Side-chain substitutions in a nanobody against a DUF1918 protein

The binder, a nanobody, covered a surface formed mostly by β-strands on a DUF1918 domain-containing protein from Micrococcaceae. This surface combined a hydrophobic patch of tryptophan, leucine and valine with arginines and acidic residues.

Target sequence: MPVDKNTVVHSCHELTAGDEIVARSMGSLVHRGRVAERVPDHGLFWIMDELSGGRRLLDMSDLEIVRVPSAAIPANTNTEQTAD

Starting binder sequence: QVQLQESGGGLVQAGGSLRLSCAVSGSTSGILAFDWYRQAPGKQRELVASLLKGGIEFYADSVKGRFTITRDNAKNTVYLQMNSLKPEDTAVYYCHAQQKIRGLGGYTDDYWGQGTQVTVSS

Here is the predicted structure of the unmutated complex.
């Protein structure tokens, strides 16, 4: 299902692998990345942290999770767009 | 902040077993997971096993049924039991923890051991 605006996620069950998310704490962005594996019954899930390229476990009990629309990512983030 | 030091690596024959230890010291408050990663020459570092808060275990598909992660709180040690070892398990194995930074809300950072070499000969 396409995501067309920022959506606060209240349960790990609402997340799907590949979703782009930002995690906030006390109003500040603390982590961002794409959802990988989930542990829904424990409020835990993994992201691929886009800055580090590594896996990061997030705990929803500590963080506000916001799903970011895929349209918020520029269409040319694909490096294959420019021919040399 | 947490400090991690691996031991127990070495040379082992294919089909054999080895147990890695990760000595955990310093402050353990705010730890979400202990992990084992490995890195073979020319490859990216990959997750092998995780022990999450609440006792939940995760394993890479390549090691499921062969490797077991455990923690002994009395000894402040995390273990990786490796059974039925294969040559493709040859790598440097790293202990890792993800821990909340005091005073930074829910922000977490990564802490790594120095690594221990495991070599599986055929």
């Amino acid at each position: 299902m396409p995501v067309d605006k920022n959506t606060v996620v209240h349960s790990c069950h609402e997340l799907t692998a590949g979703d782009e998310i930002v995690a906030r704490s006390m109003g500040s962005l603390v982590h961002r990345g794409r959802v990988a594996e989930r542990v829904p019954d424990h409020g835990l899930f993994w992201i691929m942290d886009e800055l580090s390229g590594g896996r990061r476990l997030l705990d929803m009990s500590d963080l506000e999770i916001v799903r970011v629309p895929s349209a918020a990512i520029p269409a040319n983030t694909n490096t294959e767009q420019t021919a040399d | 902040q947490v400090q991690l030091q691996e031991s127990g690596g070495g040379l082992v024959q294919a089909g054999g077993s080895l147990r890695l230890s990760c000595a955990v010291s310093g402050s353990t408050s705010g730890i979400l997971a202990f992990d084992w990663y490995r890195q073979a020459p020319g490859k990216q570092r990959e997750l092998v096993a995780s022990l999450l808060k609440g006792g939940i275990e995760f394993y890479a598909d390549s090691v499921k049924g062969r490797f077991t992660i455990t923690r002994d709180n009395a000894k402040n040690t995390v273990y990786l039991q490796m059974n039925s070892l294969k040559p493709e398990d040859t790598a440097v194995y790293y202990c890792h923890a993800q821990q909340k930074i005091r005073g930074l809300g829910g922000y977490t950072d990564d802490y790594w051991g120095q690594g221990t070499q495991v070599t599986v000969s055929s």

All structures and outcomes came from computation, and none was measured experimentally. Residues were numbered sequentially along each chain, without an antibody numbering scheme. Each design was built on the baseline, the best binder up to that point, and its substitutions were carried forward only where stated.

Design 1. L52→F in CDR2 replaced a leucine lying against target L44, W46 and L57, and D110→N in CDR3 replaced a salt-bridge partner of target R56. When both were introduced, the predicted complex was far weaker. No reliable pose emerged, leaving the cause unresolved.

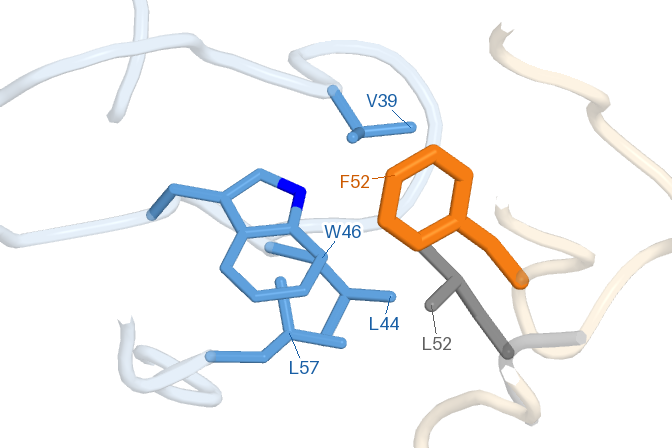
L52→F near target V39, L44, W46 and L57, with the old side chain gray, the new one orange and target residues blue. Dashes in these pictures mark polar contacts in a single prediction; some don't hold up in repeat predictions, and the text doesn't count them.

Design 2. L32→Y changed a CDR1 contact with target L57, and G106→S changed a CDR3 glycine whose backbone hydrogen-bonded to target S25. The pair was predicted to make the binder looser. Its placement was too uncertain for contacts to explain why.

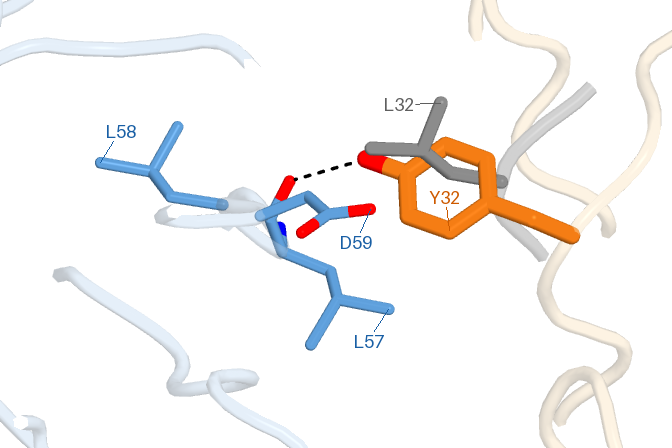
L32→Y near target L57, L58 and D59.

Design 3. Y107→M removed a CDR3 ring resting on target V30 and H31. In simulations, the variant was predicted to bind about as favorably as the baseline. Methionine only grazed those residues, suggesting that close packing there contributed little.

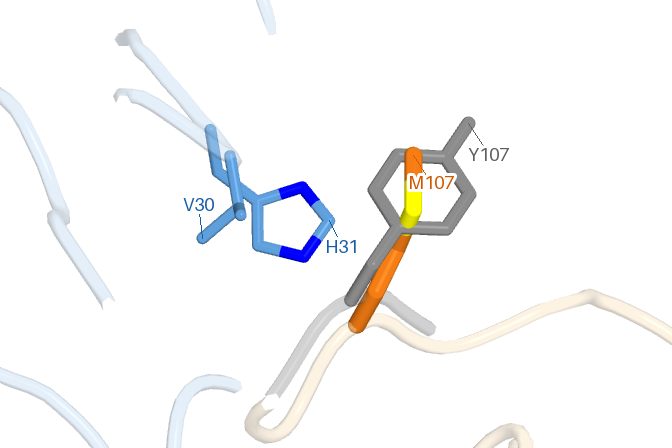
Y107→M beside target V30 and H31.

Design 4. K100→N replaced a CDR3 lysine paired with target D62. Once it was made, the predicted grip was about as tight as the baseline's. Asparagine held no stable contact, while the binder's G105 backbone gained a hydrogen bond to target S25. Perhaps the salt bridge mattered little, or the new bond compensated.

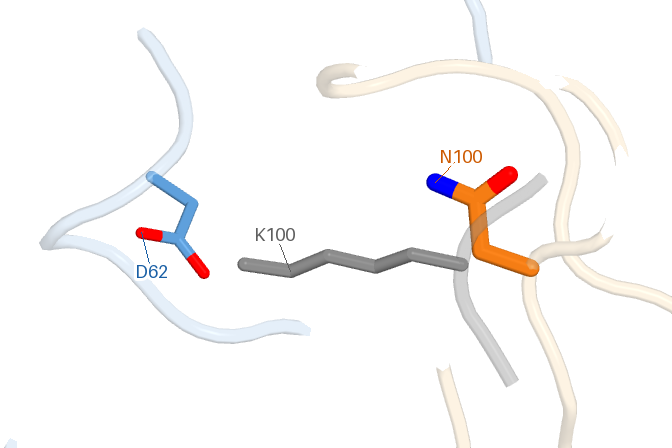
K100→N beside target D62.

Design 5. G105→P altered a CDR3 glycine that brushed target S25 and M26. With proline introduced, the modelled complex was tighter, and this design became the baseline. The P105 backbone hydrogen-bonded to target S25, and binder L32 and K100 reached target D59, the lysine forming a salt bridge. Binder Y107 lost its packing on target H31, and binder T108 lost backbone bonds to target H31 and R56. Proline restricts backbone motion and may have favored a useful loop shape.

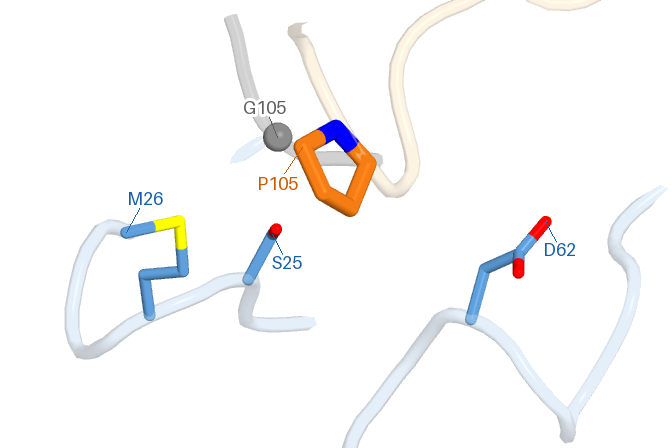
G105→P near target S25, M26 and D62.

Design 6. G106→L replaced a glycine whose backbone now bonded to target H31, and Y107→F altered the ring on target V30. Together they were expected to make the binder far looser. Both contacts survived and leucine met target S25, but binder L32 and K100 lost target D59. The loop may have shifted, although neither substitution was isolated.

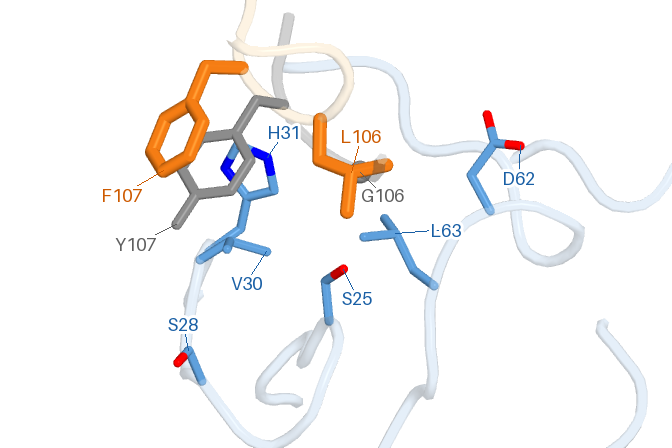
G106→L and Y107→F near target S25, V30, H31 and D62.

Design 7. I56→F changed a CDR2 residue that had started against target V39 and H42, and Q98→Y changed a CDR3 glutamine that touched target L57 and hydrogen-bonded to its backbone. In simulations, this variant's predicted binding was far less favorable. It gave no dependable pose to interpret.

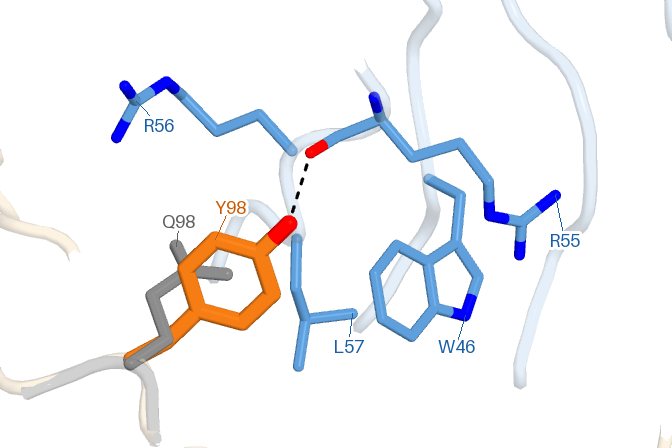
Q98→Y near target W46, R55, R56 and L57.

Design 8. G106→F placed a ring on the glycine bonded to target H31. Once it was made, the binder was predicted to grip far more loosely. Phenylalanine lay against target S25 and D62 without the H31 bond. Binder T108 regained its backbone bond to target R56, but packing was lost on target L44 and D59. Accommodating the ring may have disturbed the wider interface.

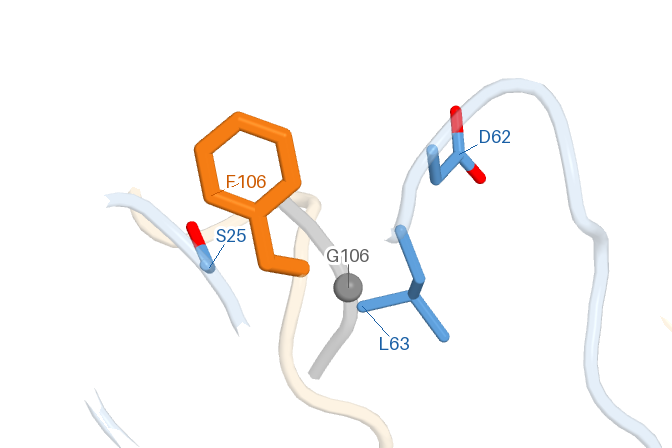
G106→F beside target S25, D62 and L63.

Design 9. In CDR2, L52→W enlarged the residue on target L44 and W46, and F58→I removed a ring on target E37 and W46. When both were introduced, the computed complex was weaker. Tryptophan additionally reached target V39, F45 and L57, and binder L47 and S50 met target W46, but isoleucine lost target E37. Broader contact evidently did not ensure a better fit.

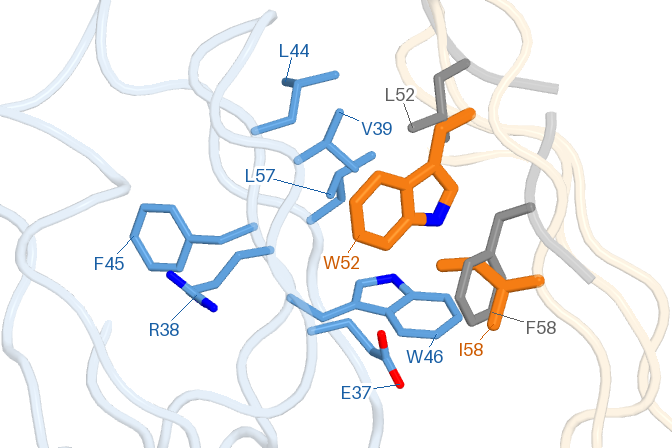
L52→W and F58→I near target E37, V39, L44, W46 and L57.

Design 10. L32→T shortened a side chain on target L57 and D59, and G106→T replaced the glycine bonded to target H31. The pair was predicted to loosen binding greatly. Binder T106 kept that bond and met target S25 and V30, and contacts formed elsewhere with target W46 and R56. However, binder T32 scarcely reached target L57, binder K53 lost target L44, and binder K100 lost target D59. Reduced hydrophobic packing, loop strain or both could have been responsible.

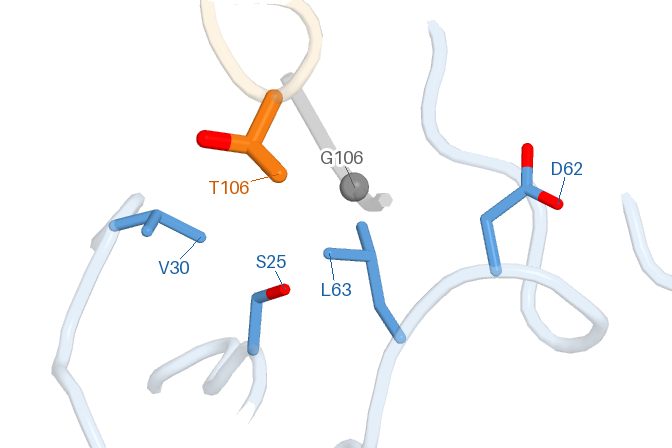
G106→T near target S25, V30, D62 and L63.

Design 11. Q98→E put a charge on the residue bonded to the target L57 backbone. In simulations, the variant was predicted to bind less favorably. Glutamate kept the L57 contacts and added a salt bridge to target R56, which also bonded to the binder's T108 backbone, while binder K100 lost packing on target D59. These contacts did not readily explain the decline, though partly burying a carboxylate may have been costly.

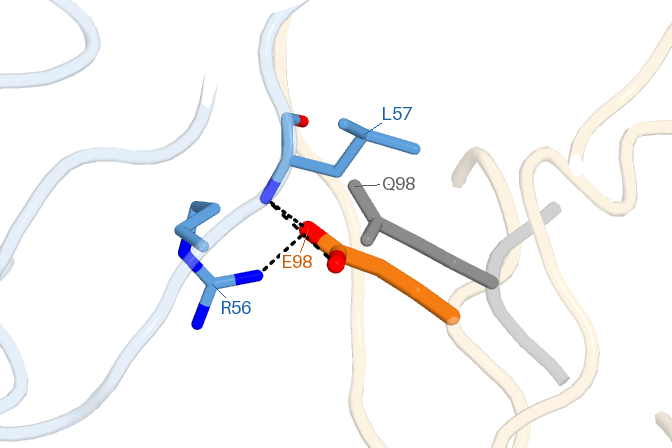
Q98→E beside target R56 and L57.

Design 12. A33→S altered a CDR1 residue that skimmed target L57, and K100→R replaced the lysine paired with target D59 and D62. With both made, the expected grip was about the same. Serine remained peripheral, and arginine kept both salt bridges without the lysine's packing, consistent with either basic residue serving there.

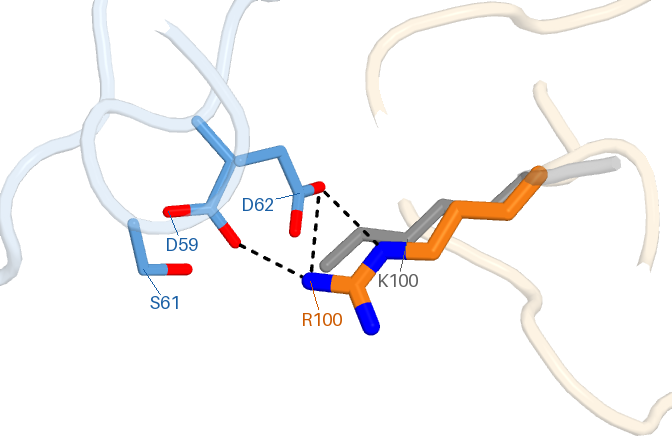
K100→R near target D59, S61 and D62.

Design 13. F58→I, on its own, removed the ring against target E37 and W46. When it was introduced, the predicted complex was weaker. Isoleucine only brushed target E37 and no longer lay on W46, suggesting that a shorter, branched side chain could not span this surface.

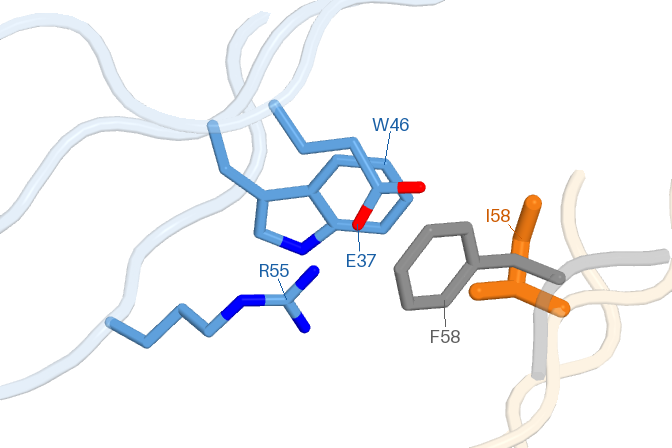
F58→I near target E37, W46 and R55.

Design 14. D110→M replaced the aspartate salt-bridged to target R56. It was expected to make the binder tighter, and M110 joined P105 in the baseline. Methionine lay against the same arginine. Nonpolar contact with that long side chain may have been worth more than an ion pair competing with water.

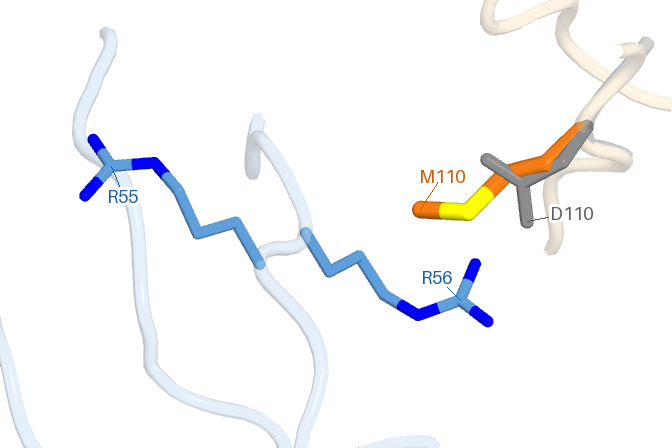
D110→M beside target R55 and R56.

Design 15. G106→S added a small side chain to the glycine bonded to target H31. The variant's computed binding was less favorable than the baseline's. Serine kept that bond and added one to target S25, but binder P105 lost its own bond to S25, and binder K100 lost packing on target D59. Every design replacing G106 had fared worse, suggesting that the loop needed glycine's small size or backbone freedom.

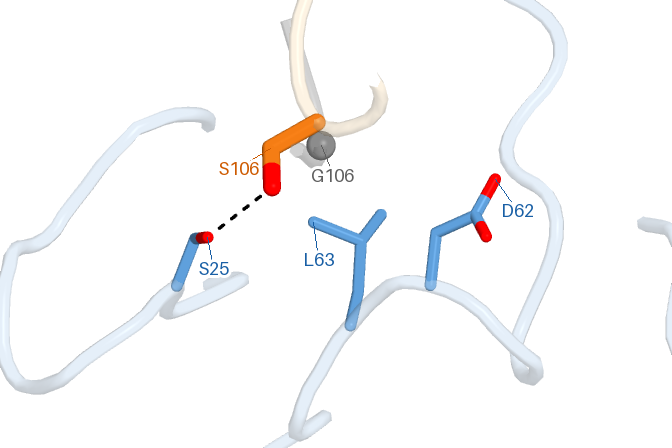
G106→S near target S25, D62 and L63.

Design 16. P105→Y replaced the proline that bonded to target S25 and now rested on target M26. Once it was made, the modelled grip was looser. Tyrosine kept both contacts and reached target D62, while binder K100 lost packing on target D59 and D62. The ring may have displaced the lysine, or the loop may have become less rigid.

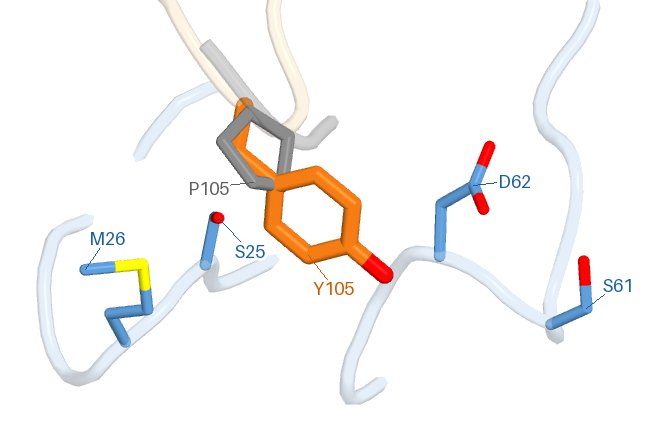
P105→Y near target S25, M26, S61 and D62.

Design 17. Q98→Y alone replaced the glutamine bonded to the target L57 backbone. With tyrosine introduced, the computed complex was far weaker. The ring lay on target W46 and L57 without that hydrogen bond. Binder L52 gained target L57, but binder M110 lost target R56. The added packing apparently could not make up for these losses.

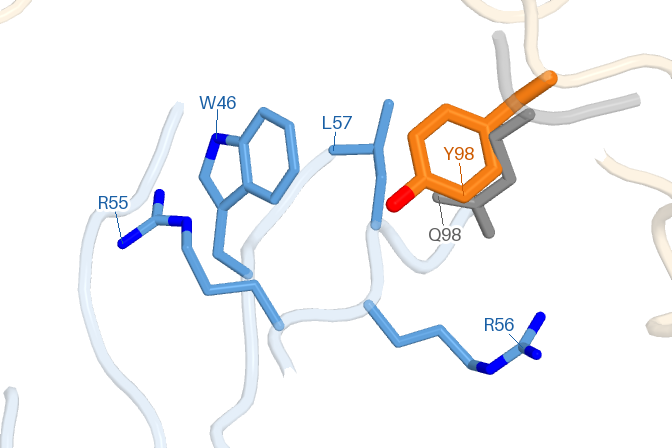
Q98→Y beside target W46, R55, R56 and L57.

Design 18. G55→D changed a CDR2 glycine with no lasting target contact, and F58→W enlarged the ring on target E37 and W46. Together they were predicted to make the binder tighter, and both were kept. Aspartate formed no stable contact, tryptophan retained both partners, and binder K100 lost packing on target D62. The larger ring may have covered the surface better, but an indirect effect of binder D55 could not be excluded.

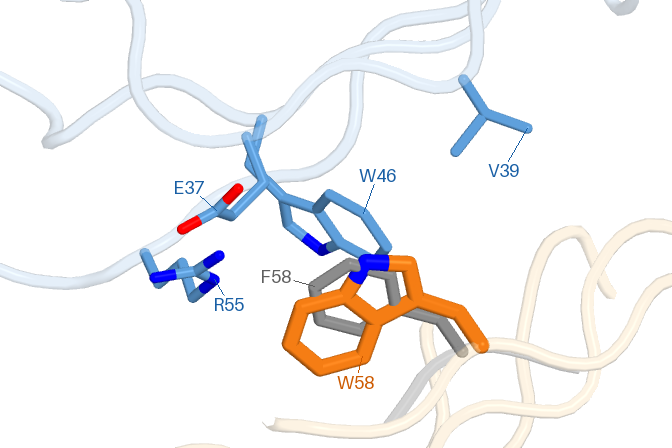
F58→W near target E37, V39, W46 and R55.

Design 18 was the best overall, carrying G55→D, F58→W, G105→P and D110→M. It was predicted to bind far more favorably than the starting nanobody, with a confidently modelled interface.

Final binder sequence: QVQLQESGGGLVQAGGSLRLSCAVSGSTSGILAFDWYRQAPGKQRELVASLLKGDIEWYADSVKGRFTITRDNAKNTVYLQMNSLKPEDTAVYYCHAQQKIRGLPGYTDMYWGQGTQVTVSS

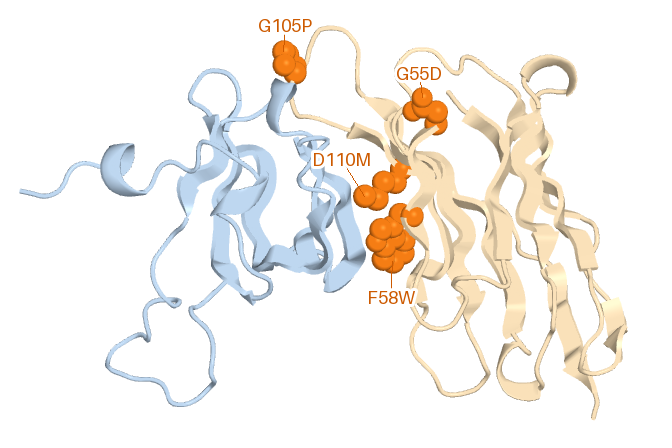
The final complex, with the target pale blue, the binder pale orange and side chains differing from the start as orange spheres.

Against this target, the predictions favored an aromatic residue at binder position 58 over target E37 and W46, with tryptophan, tested only together with binder D55, doing best. Binder L32 and L52 covered target L57, L44 and W46, although their replacements were tested only alongside other substitutions. In CDR3, the predictions favored neutral glutamine at 98 to bond with the target L57 backbone, proline at 105 and glycine at 106 to present the loop backbone to target S25 and H31, and methionine at 110 against target R56. Binder positions 100 and 107 were more tolerant. The changes to avoid, on these predictions, were added side chains at 106, tyrosine or glutamate at 98, tyrosine at 105 and loss of the ring at 58, even where new contacts appeared.